# Substitutions in a helical minibinder against a Burkholderiales Tat signal protein

A binder at this site has to cover a largely nonpolar, helical surface of leucine, valine, alanine and aromatic side chains while accommodating the lysine and arginine residues beside it. The target is a twin-arginine translocation (Tat) pathway signal protein from Burkholderiales, possibly a single domain of it, and the binder is a two-helix protein of 64 residues.

Target sequence: MTSKYALERSRRSFLKTSAASLALVAAGGWVASHFADQGAKALYPEARILGAQAQTLLARLADAILDGMLPTELQARQAEIVRVVATAEASLQALPPHIQKETQDLLVMLGVAPTRALLIGQWTGWAQASREQVNETLQALRTSSVGLRRAVYMGLRDLVASCYYASPTTWAQIGYPGPLLRGPGVEV

Starting binder sequence: SEEEEKRKFEEMERKFYEAVDKIKAEVEAEADGDEDEEDIEEKTEDKEAELFAKFIAEYAKEAQ

Modelled complex:
């Protein structure tokens, strides 16, 4: 049941950043509209919770984090990335509204250059960042001396990974027969 | 102009790290022998989140 505990840790990580998200939204809506990233795409336009910037961010994270797992053929790779984004939307819809909002607020901060740079050290927008740049950001977060940055890393990694490994297609690919056979201590 | 804005935020990031180092040292100095590493980390992260919120709020005021 590692996905259950991983989701719990991810929520705690997001909750620790929620105060910062609220301060940004309340004090800096002008900042978001002025510095919003360019080139965002709504890969899953049916999404109710994830806006285009959040979807672009998640797609770039999935591309970097799952590089060795995703197909190398571009069309198939993009299809898998869209599925991860759609799964993230569905997973968020199943959460309490205040957790949905806290998650949305964090993802909004990551789509605005000043708050992204302060929180994770990346000025470049997600649509413009190469896979290598995204990996460098993730590595810097993972090894950061700032606990908040390590928590953001774990939250983003766990969100992407849980959405990828929750897919039935992924389970068939790795020989996992599905959630009904997932027991305690199974690692993905 | 974007280059100038990037340099301004790199300086803010440096100030943030400097302030974070002070928080970490303060939490470690105040820890008694009963607190474990996980408790110290959690307290540090809470204070770091508060500091981040303060920096963001001040930035938002200046940008207006």
């Amino acid at each position: 049941m590692t996905s259950k505990y991983a989701l719990e840790r991810s929520r705690r990580s997001f909750l620790k950043t929620s105060a910062a998200s609220l301060a940004l939204v309340a004090a800096g809506g002008w900042v978001a509209s002025h510095f919003a990233d360019q080139g965002a795409k709504a890969l899953y336009p049916e999404a109710r919770i994830l806006g285009a910037q959040a979807q672009t961010l998640l797609a770039r994270l999935a591309d970097a984090i799952l590089d060795g797992m995703l197909p190398t053929e571009l069309q198939a790779r993009q299809a898998e990335i869209v599925r991860v984004v759609a799964t993230a939307e569905a997973s968020l819809q199943a959460l309490p509204p205040h957790i949905q909002k806290e998650t949305q607020d964090l993802l909004v901060m990551l789509g605005v250059a000043p708050t992204r740079a302060l929180l994770i050290g990346q000025w470049t927008g997600w649509a413009q960042a190469s896979r290598e740049q995204v990996n460098e950001t993730l590595q810097a977060l993972r090894t950061s001396s700032v606990g908040l940055r390590r928590a953001v890393y774990m939250g983003l990694r766990d969100l992407v990974a849980s959405c990828y490994y929750a897919s039935p297609t992924t389970w068939a690919q790795i020989g996992y027969p599905g959630p009904l056979l997932r027991g305690p201590g199974v690692e993905v | 102009s974007e280059e100038e804005e990037k340099r301004k935020f790199e300086e803010m990031e440096r100030k943030f790290y400097e302030a974070v180092d002070k928080i970490k040292a303060e939490v470690e100095a105040e820890a008694d022998g009963d607190e474990d590493e996980e408790d110290i980390e959690e307290k540090t992260e809470d204070k770091e989140a508060e500091l981040f919120a303060k920096f963001i709020a001040e930035y938002a005021k200046e940008a207006q």

All structures and binding outcomes described here are computed, and none comes from measurement. Each step makes substitutions in the parent, the best design up to that point, and is compared with it.

## Step 1: E48N, A49V and I56T

In binder helix 2, Glu48 hydrogen-bonds to the backbone of target Gly147 and Leu148, Ala49 grazes target Lys16 and Leu148, and Ile56 rests against target Thr115 and Leu118. The variant ranks far lower and is discarded.

The model cannot place it reliably. Asparagine may be too short to reach the backbone, and threonine puts a hydroxyl into a nonpolar contact, but the individual effects cannot be separated.

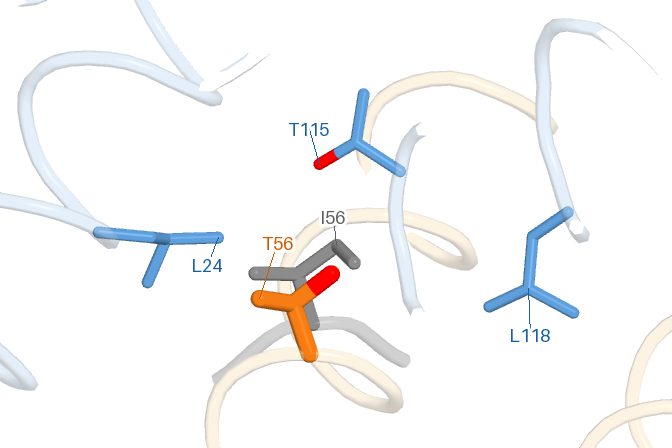
I56T near target Leu24, Thr115 and Leu118, with the old side chain gray, the new one orange and target residues blue. These views use one predicted model apiece and draw its polar contacts as dashes; the description keeps to bonds found in a majority of the models.

## Step 2: E42P and F55E

Also in helix 2, binder Glu42 forms a salt bridge with target Arg12, and Phe55 brushes target Leu118. Predicted binding is greatly reduced, so the parent stays.

No dependable complex emerges. Proline lacks the amide hydrogen that a helix needs, and glutamate at position 55 would bring charge close to a leucine. Either could be responsible.

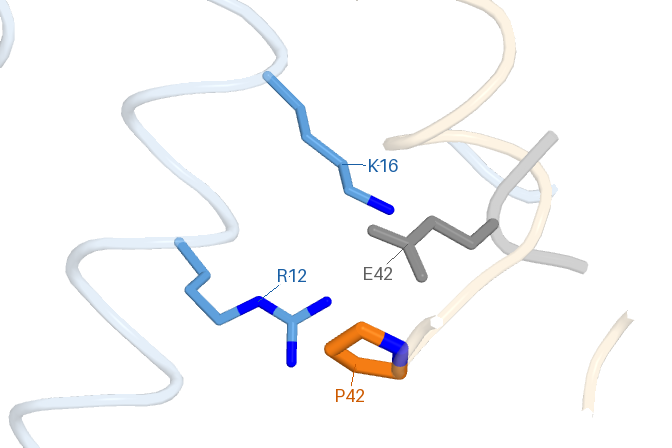
E42P laid onto the parent's pose, with target Arg12 and Lys16.

## Step 3: F9E, F52L and F55Y

Binder Phe9, in helix 1, lies against target Trp123. Binder Phe52 sits among target Met109, Leu118, Leu119 and Leu148, while Phe55 only skims Leu118. The variant underperforms badly in silico and is dropped.

Its placement is uncertain. Leucine may underfill the space around position 52, and glutamate is probably a poor partner for the tryptophan ring.

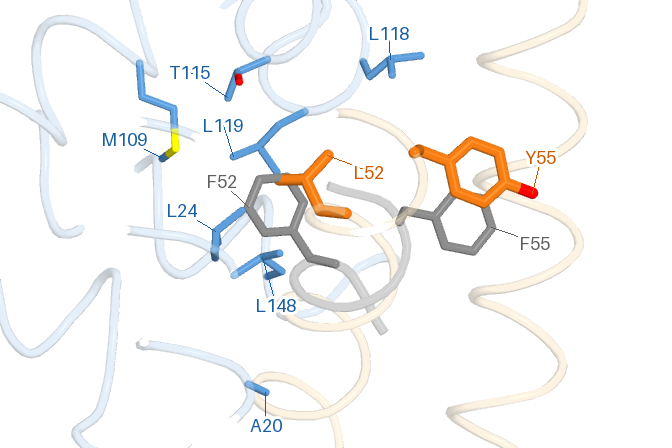
F52L and F55Y, with target residues including Met109, Leu118, Leu119 and Leu148.

## Step 4: E45P and F55M

Binder Glu45 contacts target Gly147, and Phe55 lies at the edge of target Leu118. By the model, the variant is far less likely to bind, and the parent is retained.

With no trustworthy pose, the cause can only be inferred. Proline may distort helix 2 one turn before binder Glu48 and its hydrogen bonds.

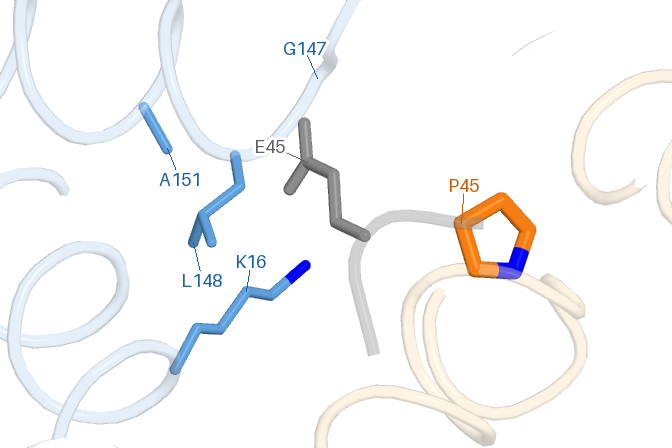
E45P overlaid on the parent's pose, near target Lys16, Gly147 and Leu148.

## Step 5: F52M and I56V

Binder Phe52 occupies the target's methionine and leucine cluster, and Ile56, one turn along, meets target Thr115 and Leu118. The variant ranks lower and is not kept.

Both replacements are nonpolar, yet the model finds no convincing arrangement. This suggests that size and shape matter here as well as hydrophobicity.

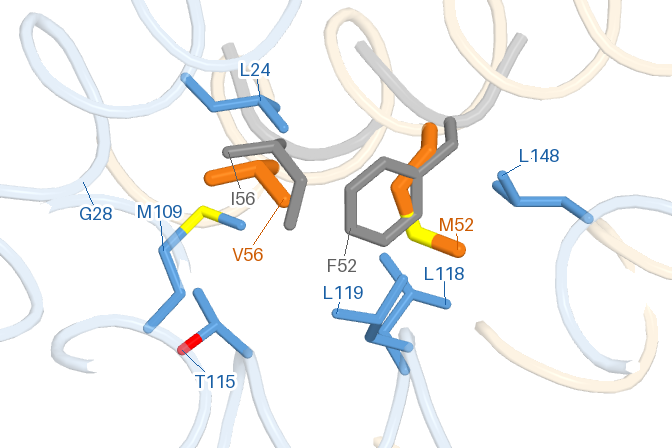
F52M and I56V beside target Met109, Thr115, Leu118 and Leu119.

## Step 6: E48D and F52V

Binder Glu48 reaches the backbone of target Gly147 and Leu148, and Phe52 contacts the adjoining nonpolar cluster. Predicted binding is sharply reduced, leaving the starting design as parent.

The new contacts cannot be assigned. Aspartate keeps the charge but is a methylene shorter, and valine is much smaller than phenylalanine, so both may fall short of their partners.

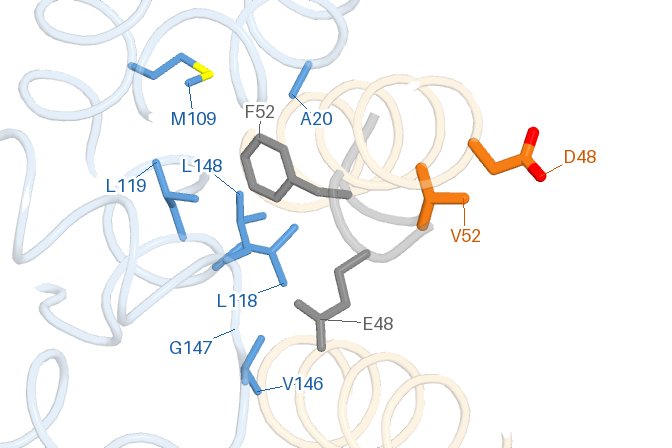
F52V and E48D laid onto the parent's pose, near target Met109, Leu118, Gly147 and Leu148.

## Step 7: F9I and E42D

Binder Phe9 leans on target Trp123, and Glu42 pairs with target Arg12. The variant outperforms the parent in silico by a wide margin, and both substitutions are carried forward.

The binder shifts. Ile9 keeps the Trp123 contact and adds target Ala113 and Pro114, whereas Asp42 has no steady partner. Binder Glu10 now meets target Trp123, Phe52 takes over target Thr115 from Ile56, and Tyr17 hydrogen-bonds to the backbone of target Leu118 instead of to Arg149. Binder Glu13 loses its salt bridge with that arginine. The more compact isoleucine plausibly lets helix 1 settle better, although its contribution is not isolated.

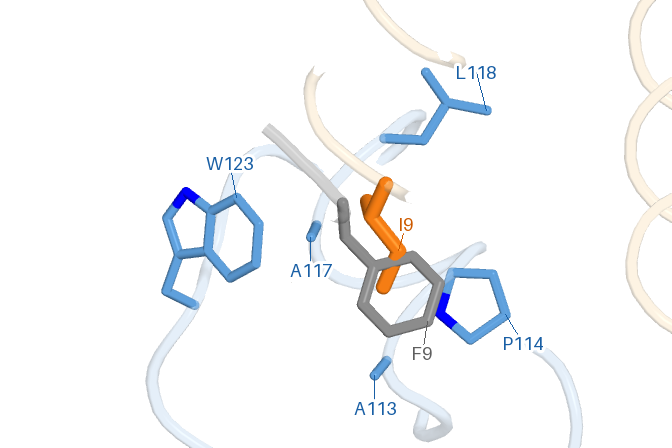
F9I with target Ala113, Pro114, Ala117, Leu118 and Trp123.

## Step 8: V20L and A53R

Binder Val20, in helix 1, touches target Val146, and Ala53, in helix 2, has marginal contact with target Ala20 and Leu24. The variant ranks far below the parent and is set aside.

Leu20 still meets Val146, and Arg53 lies along target Ala19, Ala20 and Ala23. Binder Asp42 gains a salt bridge with target Lys16, while Glu10 leaves target Trp123. Placing arginine against alanines that cannot compensate its charge may be the main cost.

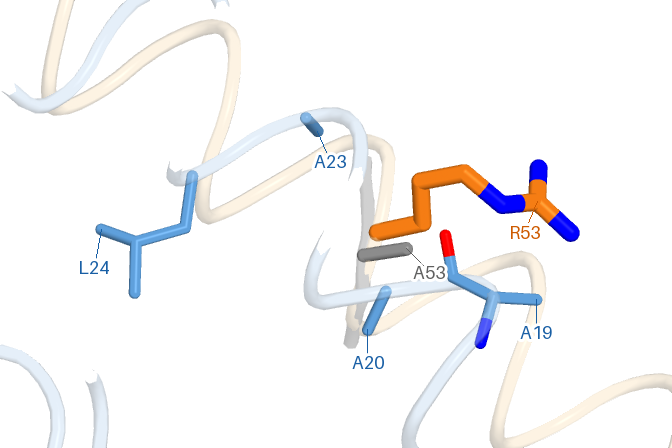
A53R alongside target Ala19, Ala20, Ala23 and Leu24.

## Step 9: V20E, E50T and I56M

In the parent, Val20 contacts target Val146, Glu50 has no steady partner, and Ile56 touches target Leu24 and Pro114. The model rates the variant much less likely to bind, and the parent stands.

No reliable pose is found. A carboxylate facing valine is probably unfavorable, and flexible methionine may fit less snugly than isoleucine.

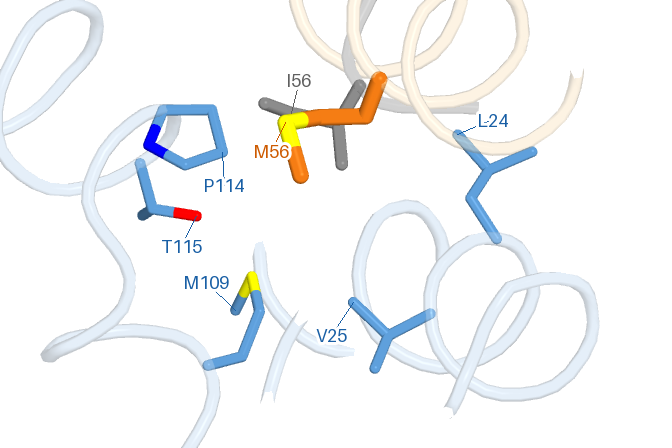
I56M near target Leu24, Met109, Pro114 and Thr115.

## Step 10: E38Y and A53L

On binder helix 2, Glu38 forms a salt bridge with target Arg9, and Ala53 grazes target Ala20 and Leu24. The variant underperforms in silico and is dropped.

Tyr38 finds no lasting contact, Leu53 meets target Leu22, and the binder moves. Its Glu13 and Tyr17 regain polar contacts with target Arg149, but Phe16 leaves target Leu118 and Glu10 leaves target Trp123. The lost Arg9 pairing or the disturbed packing could explain the decline.

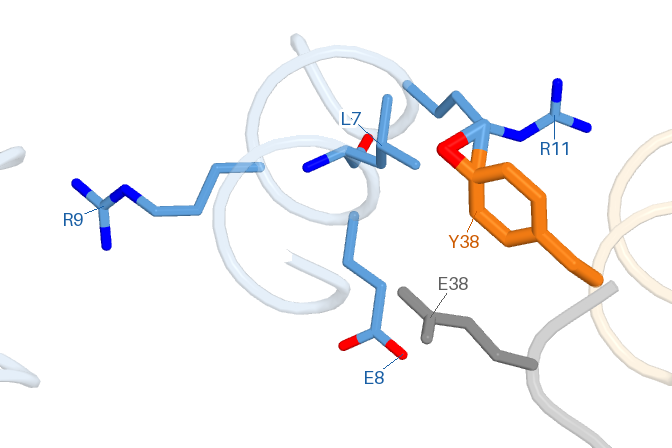
E38Y with target Leu7, Glu8, Arg9 and Arg11.

## Step 11: E13I and A49Y

Binder Glu13, in helix 1, rests on target Leu118, and Ala49 just reaches target Leu148. Predicted binding is reduced, and neither substitution is kept.

Ile13 covers target Ala117 and Leu118. Tyr49 spreads over target Lys16, Ala20, Ser21, Leu24 and Leu148, hydrogen-bonding to the serine. However, binder Tyr17 trades its backbone hydrogen bond for one to target Arg149, Glu48 stops packing against target Leu148, and Ile9 leaves target Ala113. The bulky tyrosine may gain its contacts at the expense of better ones.

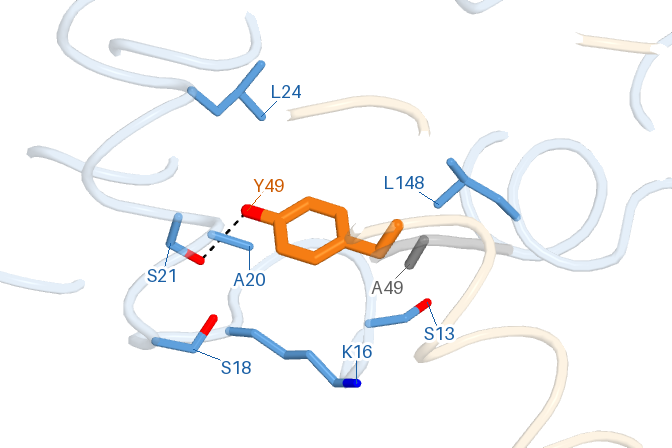
A49Y among target Lys16, Ala20, Ser21, Leu24 and Leu148.

## Step 12: K6R, E13V and Y59F

Binder Lys6 contacts target Trp123, Glu13 contacts target Leu118, and Tyr59, late in helix 2, meets target Val31 and Pro114. The variant ranks higher and becomes the parent.

Arg6 stays on Trp123, Val13 covers target Ala117 and Leu118, and Phe59 sits against target Phe35 and Pro114. Binder Glu5 gains a hydrogen bond to target His34, Met12 reaches target Pro114, and Asp42 pairs with target Lys16. Removing a carboxylate and a hydroxyl from nonpolar surroundings may help. Credit remains shared, particularly as the similar E13I belongs to a lower-ranked variant.

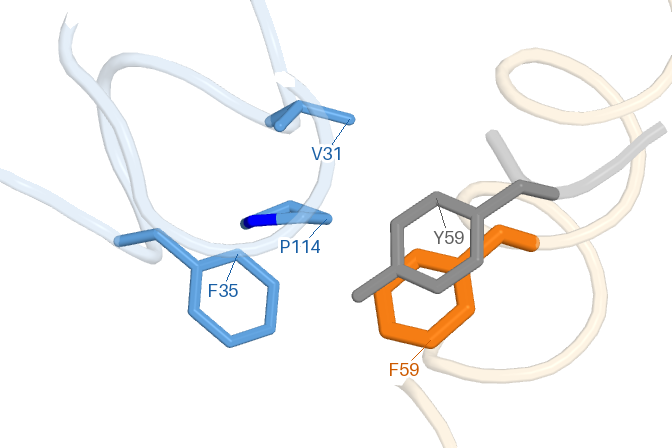
Y59F with target Val31, Phe35 and Pro114.

## Step 13: E5M, D21E and A63N

Binder Glu5 hydrogen-bonds to target His34 and touches Phe35 beside it. Binder Asp21 has no steady contact, and Ala63 lies on target Trp30. By the model, the variant is less likely to bind, so the parent remains.

Met5 keeps the Phe35 contact but not the hydrogen bond, Glu21 brushes target Ser145, and Asn63 stays on Trp30. Binder Tyr17 switches to target Arg149, and Ile9 leaves target Ala113. The missing His34 bond is one plausible cause.

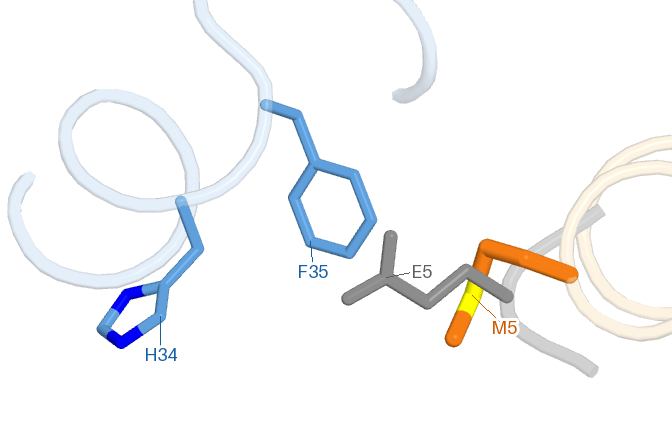
E5M beside target His34 and Phe35.

## Step 14: E45I and E62D

Binder Glu45 forms a salt bridge with target Lys16 and touches target Gly147, while Glu62 has no stable partner. Predicted binding is essentially unchanged, and the parent is kept.

Ile45 lies against target Gly147 and Leu148, so nonpolar contact may offset the lost salt bridge. Binder Tyr17 again bonds to target Arg149 and Ile9 again leaves target Ala113, which suggests that these changes alone do not explain the earlier declines.

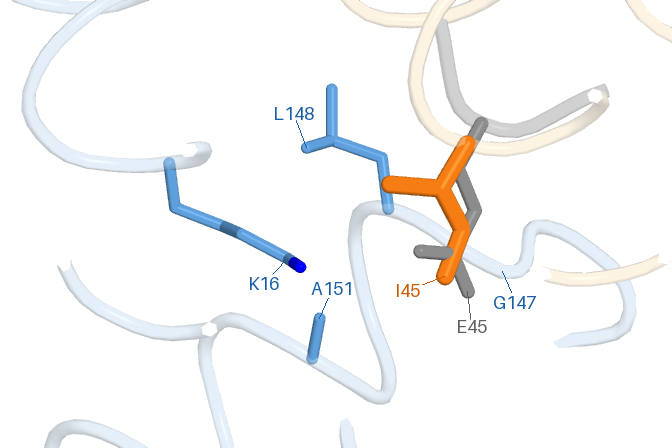
E45I near target Lys16, Gly147, Leu148 and Ala151.

## Step 15: F52M and I56W

Binder Phe52 now contacts target Leu24, Thr115, Leu118 and Leu119, and Ile56 shares Thr115 and Leu118. The variant underperforms severely in silico and is discarded.

Its bound position is unresolved. The fall is larger than with F52M and I56V, hinting that tryptophan is too bulky here, although the parents differ.

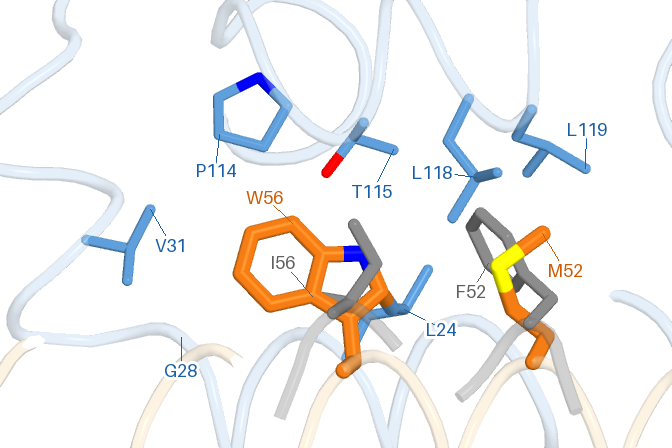
I56W and F52M with target Leu24, Pro114, Thr115, Leu118 and Leu119.

## Step 16: F16L and E50K

Binder Phe16, in helix 1, presses on target Leu118, and Glu50 makes no steady target contact. The variant ranks far lower, and the parent is retained.

The model gives no secure placement. Leucine may cover Leu118 less well, or the charge reversal may disfavor approach to a site bordered by basic residues. The contacts cannot distinguish these explanations.

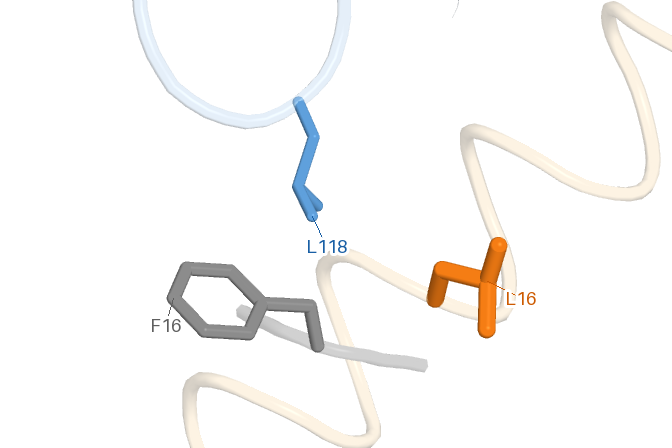
F16L laid onto the parent's pose, with target Leu118.

## The resulting design

The best design is that of step 12, which carries K6R, F9I, E13V, E42D and Y59F. It ranks far higher than the starting binder, and its interface is predicted with confidence.

Final binder sequence: SEEEERRKIEEMVRKFYEAVDKIKAEVEAEADGDEDEEDIEDKTEDKEAELFAKFIAEFAKEAQ

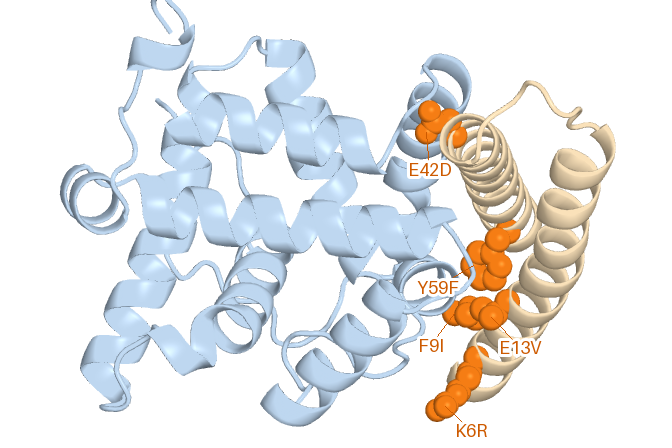
The whole final complex, with the target pale blue, the binder pale orange and side chains that differ from the start as orange spheres.

## What the target wants from a binder

The predictions favor a close-fitting nonpolar face around target Leu118, supplied by binder Met12, Val13, Phe16, Phe52 and Ile56. Beside it, they favor a branched aliphatic residue at binder position 9 for target Pro114 and Trp123, an aromatic ring at 59 for target Phe35, and valine at 20 for target Val146. Because substitutions always come in groups, these preferences are inferences.

The favored polar groups have specific partners. Binder Glu48 and Tyr17 hydrogen-bond to the target backbone, and Glu5 to target His34. Acidic residues at binder positions 41, 42 and 45 pair with target Arg150 and Lys16, although position 45 appears to tolerate isoleucine.

The predictions disfavor variants that replace binder Phe16, Glu48, Phe52 or Ile56, even conservatively. They also argue against proline in helix 2, glutamate at positions 9, 20 or 55, and larger side chains in place of Ala49 or Ala53, even where these add contacts.